# An antibody Fv against a Halomonas DUF4019 protein

The binder covers a surface made of a helical stretch, a largely nonpolar loop and several neighbouring strands. The target is a DUF4019 domain-containing protein from Halomonas, and the sequence used may be a single domain of it.

Target: MMKQLLTLVTLCLFAFASLAQSSNVVDEANAWLTTVDAGKYEESWQQAGGYFQSAISQAEWVDALNNARSPLGELLSRVVTESTEHDSLPGVPDSHYTIMIFESQFEHLEAAKETVTLVNEASNWHVVGYFIAPGH

Starting Fv: VH: QVQLQQPGAELVKPGASVKLSCKASGYSFKKNFQNWVKQRPGQGLEWIGNVFVENFETNYNEKFKNKATLTVDTSSSTAYMQLSSLTSDDSAFYYCVRGTFFFNYYWGQGTLVTVSA VL: EIVMTQAAPSVPVTPGESVSISCRSSKSLKPEYGFDGLNWFLQRPGQSPQLLIYRFYIEWSGVPDRFSGSGSETAFTLRTSRVEAEDVGVYYCMQGVGEDYTFGSGTKLELK

Structure prediction before any mutation:
């Protein structure tokens, strides 16, 4: 009985420690994009990282997405086509960045390219950039 | 609204130093870059360098490493550029430029530095 | 160092014409390399430069819809349809991808 309890506690501690040490950048990007897709533009700003929030006010961000996303209608498909990691990028502080590029399709735009940039801070990913353009 | 206030002109003698100021308002000064750009009258633009205000990290164009020193004062939201050992080649407009992680650059009006004997 | 080249030092225009301004880079400016990219500024007479286009093709807030950016890798174009008198000035491209930011030499848009 004591051996089984100690083994179970040890396995639980390792499992929790493993989960606490990692975050899935794809999951964070998709969660953030889901907020944007739902038209929750104020919430998307609130969920973004500090560098994002310092670069653009919440009001400016909502206005930008009303111009860039609202006319596109509903999301039909989104596929990640590139995901690259960077420890140093020109013109920004050294940190751990992931740049993800998606090809997406919306109700009123057959092809779009979306770029999401995230930074890792204390084992958590935060969105610090988003750009969308027509694909072709 | 974003504002970058620079003095209009500075008249300085050859061999002297000058410290140019750029007072920022209307945004979160700490989480932004302050860039400096040189433009000789009637000529193009040269990037001098920048500072990331939050951590004081500076990046210099190699051409200006021994000419310019970039600093910030977070308590007054003011960026500074000191130009040393001034010559006639340093006579130019000097712009401070706010940069962000969105790369939506905002320019000050510039300071005209005139180096005259 | 990434050298930016604007081959045309000036382009004469008549109000109402469409015009294109070209810029080339000595190295590829692929969007996936970093946060920044290729930017376009307008410097009107007696004024500081102002942002028109950033990240290759994104129009900045308050910029008229007649301005657009295009191009890829090493060859870039700023277009403006139906030129107006207030569009007169010098247009600069700038790259923010390299370690040092570099500008093109400028292209002056002049009324005929």
């Amino acid at each position: 009985m004591m051996k089984q309890l100690l083994t179970l506690v040890t396995l639980c501690l390792f499992a929790f420690a493993s989960l606490a040490q990692s975050s899935n950048v794809v999951d964070e990007a998709n969660a953030w994009l889901t907020t944007v897709d739902a038209g929750k533009y104020e919430e998307s700003w609130q969920q973004a990282g500090g560098y994002f929030q310092s670069a653009i006010s919440q009001a400016e961000w909502v206005d930008a997405l009303n111009n860039a996303r609202s006319p596109l209608g509903e999301l039909l498909s989104r596929v990640v086509t590139e995901s690259t990691e960077h420890d140093s990028l020109p013109g920004v502080p050294d940190s751990h960045y992931t740049i993800m590029i998606f090809e997406s399709q919306f109700e009123h735009l057959e092809a779009a390219k979306e770029t999401v940039t995230l930074v890792n801070e204390a084992s958590n990913w935060h969105v610090v950039g988003y750009f969308i353009a027509p694909g072709h | 609204q974003v504002q970058l206030q620079q003095p209009g002109a500075e008249l300085v003698k050859p061999g002297a130093s000058v410290k140019l100021s750029c007072k920022a308002s209307g945004y979160s000064f700490k989480k932004n870059f302050q860039n400096w750009v040189k433009q000789r009258p009637g000529q193009g633009l040269e990037w001098i360098g920048n500072v990331f205000v939050e951590n004081f990290e500076t990046n210099y164009n190699e051409k200006f490493k021994n000419k310019a020193t970039l600093t910030v004062d977070t308590s007054s939201s003011t960026a500074y550029m000191q130009l040393s050992s001034l010559t006639s080649d340093d006579s130019a407009f000097y712009y401070c430029v706010r940069g962000t992680f969105f790369f939506n650059y905002y320019w000050g009006q510039g300071t005209l530095v005139t180096v005259s004997a | 160092e990434i050298v930016m080249t604007q081959a045309a030092p000036s382009v004469p225009v008549t109000p109402g014409e469409s015009v294109s301004i070209s810029c080339r880079s000595s190295k590829s400016l692929k969007p996936e390399y970093g946060f920044d990219g290729l930017n376009w500024f307008l410097q009107r007479p007696g004024q500081s430069p102002q942002l028109l286009i950033y990240r290759f093709y994104i129009e900045w807030s308050g910029v008229p819809d007649r301005f657009s950016g295009s191009g890829s890798e090493t060859a870039f174009t700023l277009r403006t349809s139906r030129v107006e008198a207030e569009d007169v000035g010098v247009y600069y491209c700038m790259q923010g991808v390299g370690e040092d930011y570099t500008f093109g030499s400028g292209t002056k848009l002049e009324l005929k």

All structures are computed, and each substitution's effect is inferred from those predictions rather than measured. Binder residues carry H: or L: for the heavy or light chain, and target residues have no prefix. Numbering runs sequentially along each chain, not by an antibody scheme.

At the start, the heavy chain lies against the helical residues Tyr51 to Ala55 and the loop residues Gly91 to Pro93. The light chain meets the same loop at Leu89 and Val92 and extends over the strands toward Phe131.

## CDR-L3 and CDR-H1

The first mutant is L:Gly96→Ile, at a CDR-L3 glycine with no steady target contact. With the starting design as the baseline, it raises predicted affinity. The isoleucine makes no steady contact either, so the contacts do not explain the gain, though a less flexible loop might. The substitution is carried forward in the running best.

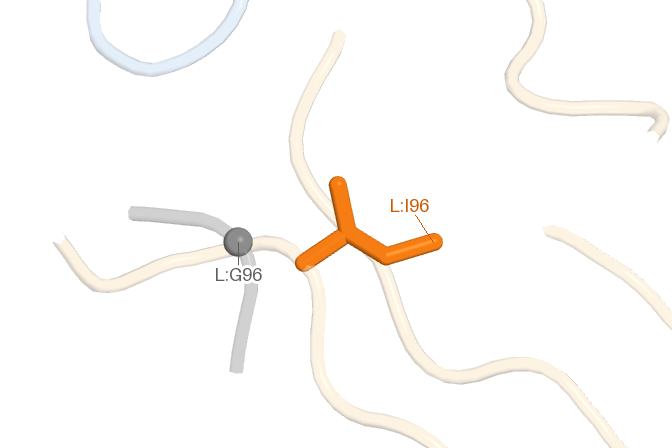
L:Gly96→Ile, with no target residue near enough to draw; close-ups show the old side chain in gray, the new one in orange and target residues in blue. Each close-up shows one of several predicted models, with close polar atoms joined by dashes; the discussion ignores those that don't recur across predictions.

H:Phe33→Tyr adds a hydroxyl to a CDR-H1 ring that rests against Gly91, Val92 and Pro93. With it included, the binder is predicted to fall far short of the running best. No reliable binding arrangement emerges. This nonpolar stretch may offer the hydroxyl neither room nor a hydrogen-bond partner.

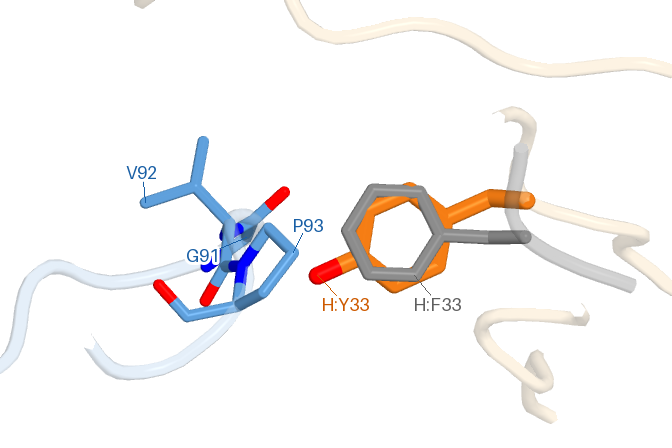
H:Phe33→Tyr beside Gly91, Val92 and Pro93.

## CDR-L1 between loop and strands

L:Phe35→Tyr modifies a ring nestled among Leu89, Val92, Tyr97, Thr117 and Val128, and predicted affinity falls. The tyrosine keeps no steady hold on the target. Elsewhere, H:Arg98 gains a hydrogen bond to the Ser54 backbone, while H:Glu54 stops leaning on Tyr51. The mostly hydrophobic pocket probably accommodates a polar tip poorly.

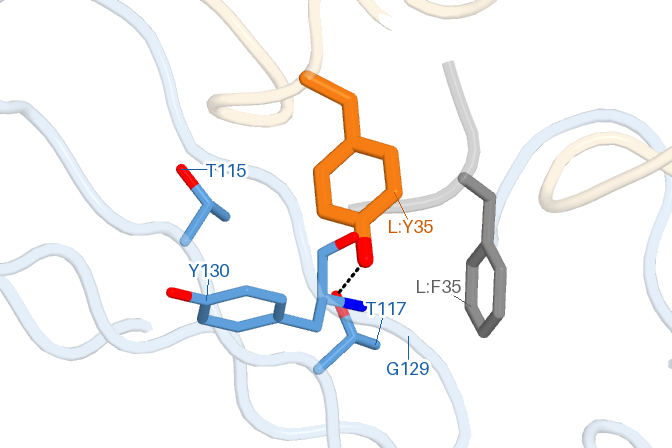
L:Phe35→Tyr near Thr115, Thr117, Gly129 and Tyr130, with the old binder laid onto the new pose.

L:Tyr33→Phe removes the hydroxyl from a residue that touches Leu89, Pro90 and Ile99 and hydrogen-bonds to Thr117 through its backbone. Against the running best, predicted affinity stays about at baseline. Phenylalanine keeps all of these contacts, which suggests that the ring and backbone do the work. The tyrosine stays.

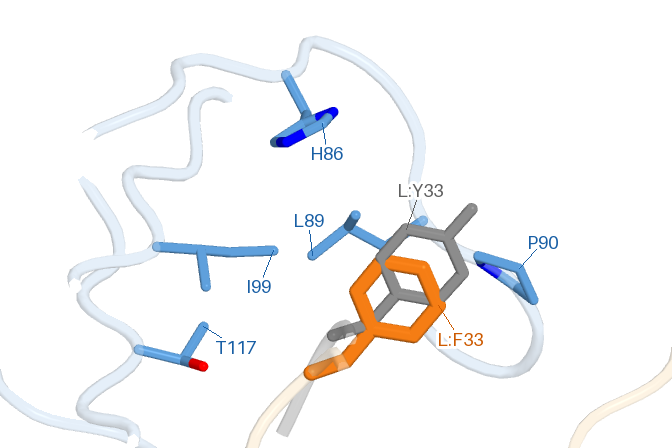
L:Tyr33→Phe among His86, Leu89, Pro90, Ile99 and Thr117.

L:Phe35→Arg puts a positive charge in place of the ring in the Leu89 and Val92 pocket. A binder carrying it is expected to underperform the running best by a wide margin. Its placement on the target becomes uncertain, plausibly because burying a charge among these uncharged side chains is costly.

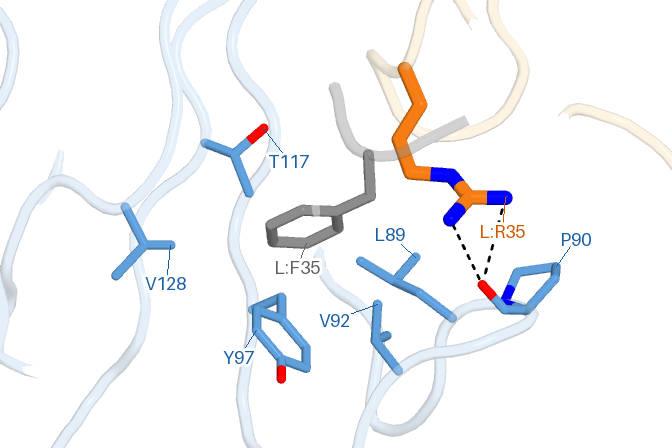
L:Phe35→Arg with Leu89, Pro90, Val92, Tyr97, Thr117 and Val128.

## The heavy chain around Pro93

Through H:Phe52→Ala, CDR-H2 gives up a ring that touches Tyr51 and Pro93, and modelled affinity drops. Alanine only grazes Pro93. H:Phe101 picks up Val128, but H:Glu54 no longer rests against Tyr51. A methyl group is probably too small to cover this patch.

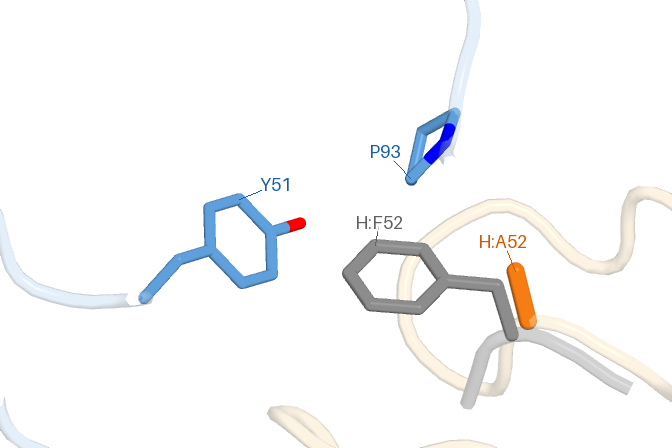
H:Phe52→Ala next to Tyr51 and Pro93.

H:Phe33→Leu swaps the ring over Gly91, Val92 and Pro93 for a branched aliphatic group. Relative to the running best, it lowers predicted affinity sharply, and the complex cannot be modelled with confidence. Taken with the tyrosine result, this suggests that the site needs a flat, wholly nonpolar ring.

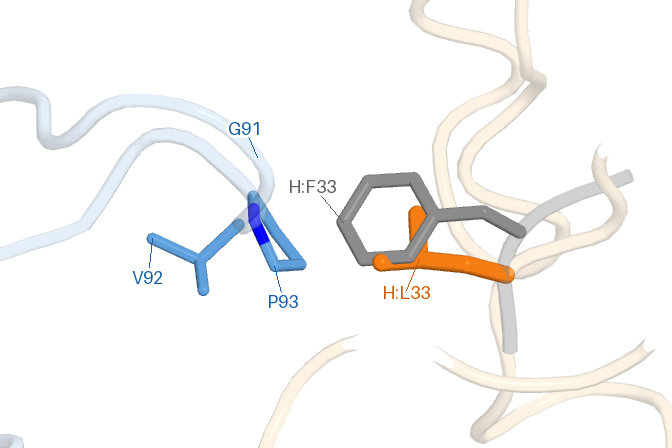
H:Phe33→Leu against Gly91, Val92 and Pro93.

## CDR-L1, CDR-H3 and CDR-L2

L:Gly34→Leu adds bulk where the CDR-L1 backbone just brushes Thr115 and Thr117. As long as it is included, the binder is predicted to trail the running best badly. No dependable pose is found. Glycine may be needed for a close approach to the strand, or for a backbone bend that leucine resists.

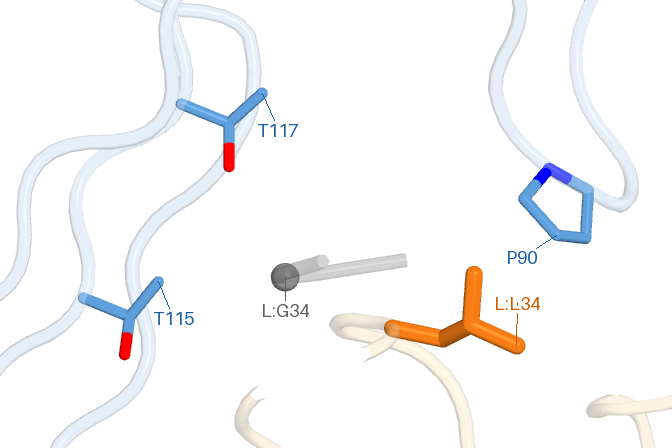
L:Gly34→Leu near Pro90, Thr115 and Thr117, with the mutant laid onto the earlier design's pose.

H:Asn104→Met replaces a CDR-H3 residue that hydrogen-bonds to the Ala55 backbone, and predicted affinity falls steeply. The docking is left unresolved. Methionine is longer and cannot reproduce the amide's hydrogen bonding, so a polar anchor on the helix is probably lost.

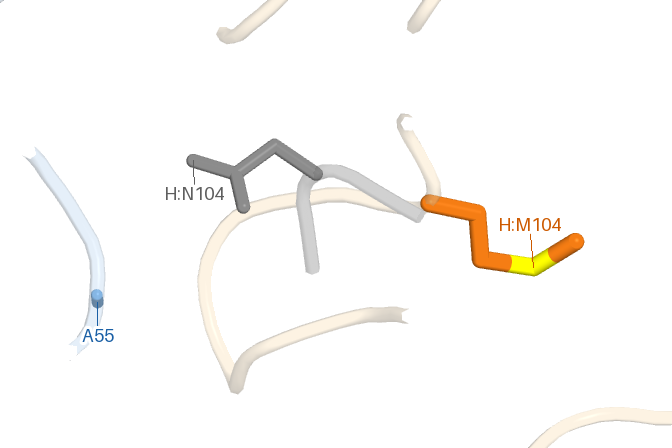
H:Asn104→Met beside Ala55.

L:Arg55→Asp reverses the charge of a CDR-L2 residue that hydrogen-bonds to the Tyr130 backbone and lies against Phe131. Compared with the running best, it lowers computed affinity. Aspartate still touches Phe131, but the hydrogen bond is gone and the pose shifts. H:Asn32 now bonds to the Ser54 backbone and H:Phe101 meets Pro90 and Gly91, while H:Lys31 and H:Glu54 lose Tyr51. A short acid likely cannot replace the long hydrogen-bond donor.

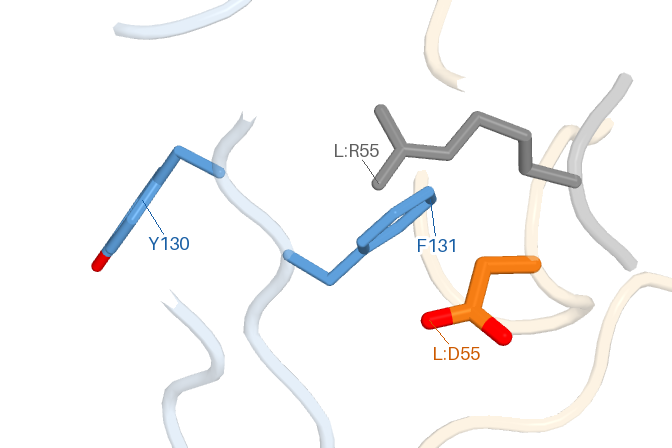
L:Arg55→Asp with Tyr130 and Phe131.

L:Phe35→Thr puts a small polar residue where the ring meets Leu89, Val92, Tyr97, Thr117 and Val128. This binder is expected to bind far more weakly than the running best, and it has no trustworthy pose. The results for tyrosine, arginine and threonine together suggest a pocket that needs bulk without polarity.

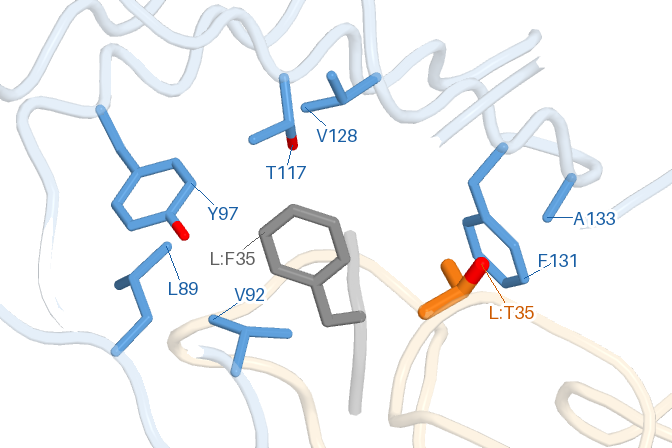
L:Phe35→Thr with Leu89, Val92, Tyr97, Thr117, Val128 and Phe131, the mutant laid onto the earlier design's pose.

## The Tyr51 and Pro93 patch

H:Phe52→Met exchanges the ring touching Tyr51 and Pro93 for a flexible, unbranched side chain, and predicted affinity rises greatly. Methionine lies along Gly91, Val92 and Pro93. H:Phe33 trades Gly91 for Tyr51, and H:Phe101 reaches Tyr97 and Val128. H:Glu54 loses its close packing with Tyr51 but keeps the hydrogen bond.

Methionine seems to follow the loop with a reach that alanine lacks, while letting the nearby rings settle in. This mutant, which also carries L:Gly96→Ile, becomes the running best.

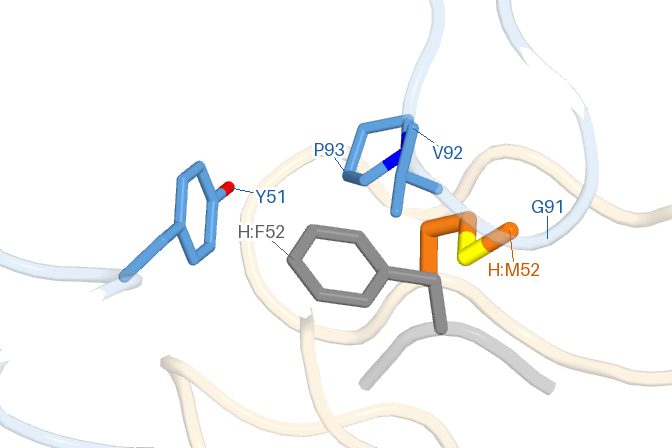
H:Phe52→Met with Tyr51, Gly91, Val92 and Pro93.

H:Phe33→Tyr is tested in this new background, where the ring touches Tyr51, Val92 and Pro93. Against the running best, it lowers predicted affinity severely, again without a credible pose. The rearranged site appears no more able to accept a hydroxyl.

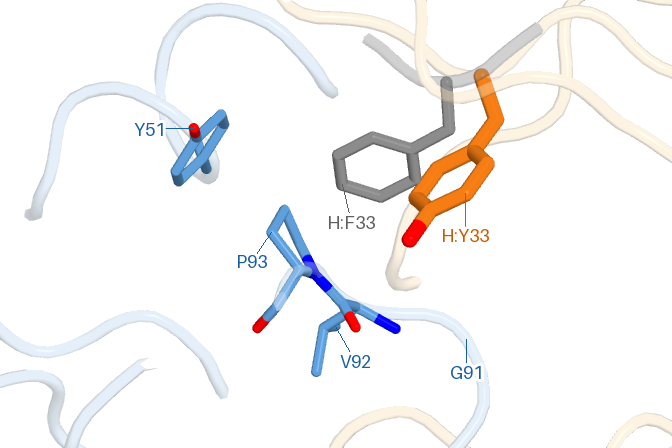
H:Phe33→Tyr with Tyr51, Gly91, Val92 and Pro93.

## Along the strand, helix and loop

L:Glu32→Thr shortens a CDR-L1 residue that lies against Lys113 and hydrogen-bonds to Thr115 through its backbone. With it, the binder is predicted to lag far behind the running best, and its position is poorly defined. Threonine may lose an attraction to the lysine, or its branching may disturb the backbone contact.

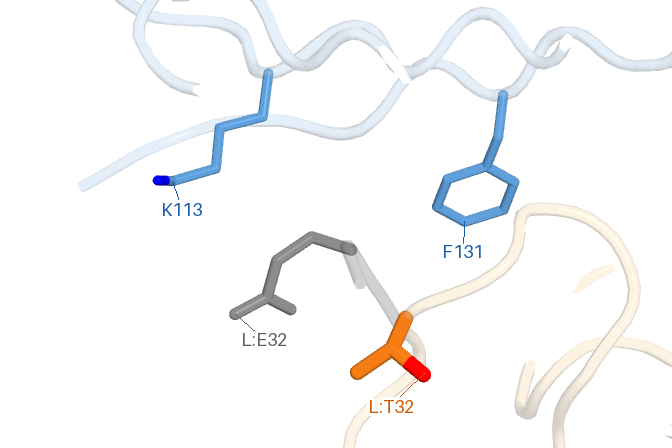
L:Glu32→Thr near Lys113 and Phe131, with the mutant laid onto the earlier design's pose.

H:Lys31→Asp alters a CDR-H1 residue that touches Tyr51 and Ser54 and bonds to Ser54 through its backbone. Modelled affinity plunges, and no convincing complex is predicted. Aspartate lacks lysine's long aliphatic stem and may also be repelled by nearby Glu121, though this mutant cannot separate the two effects.

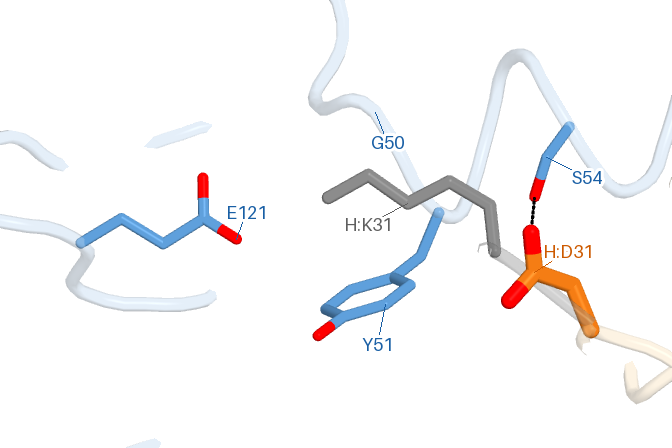
H:Lys31→Asp with Gly50, Tyr51, Ser54 and Glu121.

H:Met52→Ile introduces a branch into the side chain lying along Gly91, Val92 and Pro93. With the running best as the baseline, it lowers predicted affinity greatly. Isoleucine keeps Val92 and Pro93 but misses Gly91, and L:Tyr101 also stops resting against that glycine. Reach and flexibility seem to matter here beyond hydrophobicity alone.

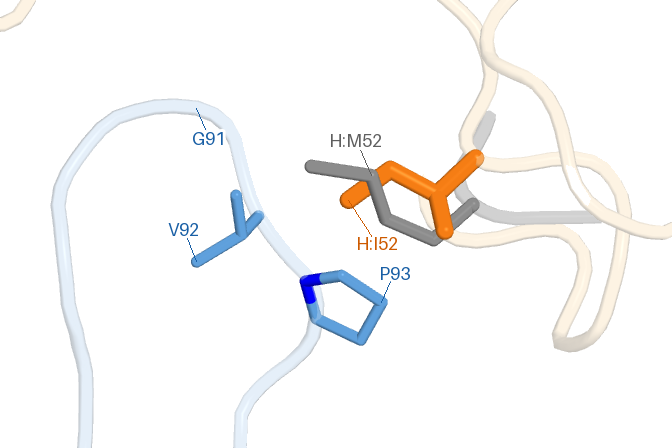
H:Met52→Ile along Gly91, Val92 and Pro93.

H:Phe102→Val shrinks a CDR-H3 residue seated against Phe52, Ala55 and Ile56. A binder that includes it is expected to perform far below the running best. The prediction settles on no firm pose, probably because valine cannot fill the hydrophobic space beside the helix.

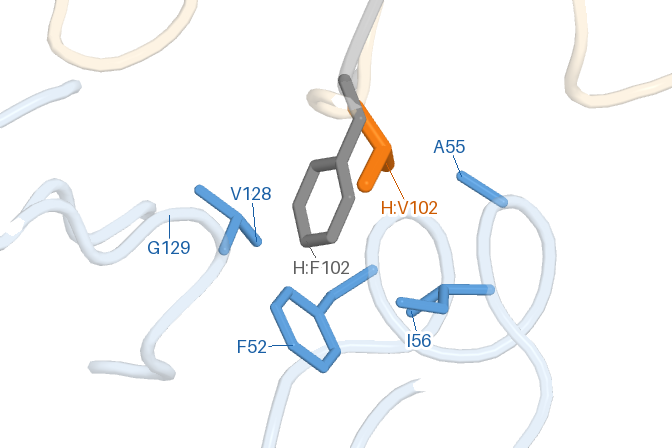
H:Phe102→Val with Phe52, Ala55, Ile56, Val128 and Gly129.

## The resulting design and the target's preferences

The best design overall combines L:Gly96→Ile + H:Phe52→Met. It is predicted to bind far better than the start, with a moderately confident interface.

Final Fv: VH: QVQLQQPGAELVKPGASVKLSCKASGYSFKKNFQNWVKQRPGQGLEWIGNVMVENFETNYNEKFKNKATLTVDTSSSTAYMQLSSLTSDDSAFYYCVRGTFFFNYYWGQGTLVTVSA VL: EIVMTQAAPSVPVTPGESVSISCRSSKSLKPEYGFDGLNWFLQRPGQSPQLLIYRFYIEWSGVPDRFSGSGSETAFTLRTSRVEAEDVGVYYCMQIVGEDYTFGSGTKLELK

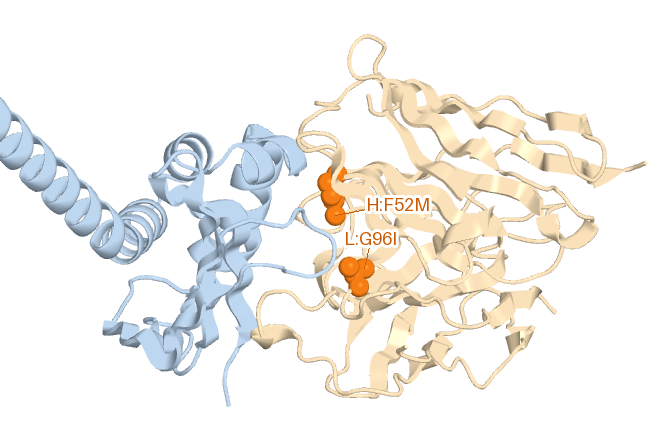
The whole final complex, with the target in pale blue, the binder in pale orange and the side chains that differ from the start as orange spheres.

The predictions favor close nonpolar coverage of the loop from Leu89 to Pro93 and the helix beside it. Phenylalanine is preferred at H:33 against Tyr51, Val92 and Pro93, at L:35 against Leu89 and Val92, and at H:102 against Phe52, Ala55 and Ile56. H:52 does best with flexible, unbranched methionine. L:33 accepts tyrosine or phenylalanine, and isoleucine is favored over glycine at L:96 despite making no steady contact.

Around this core, the predictions favor keeping H:Asn104 for the Ala55 backbone, L:Arg55 near Tyr130 and Phe131, L:Glu32 beside Lys113, and H:Lys31 along Tyr51 and Ser54. They argue against polar groups or smaller side chains at H:33 and L:35, a smaller residue at H:102, alanine or isoleucine at H:52, bulk at L:Gly34, and aspartate at H:31 or L:55.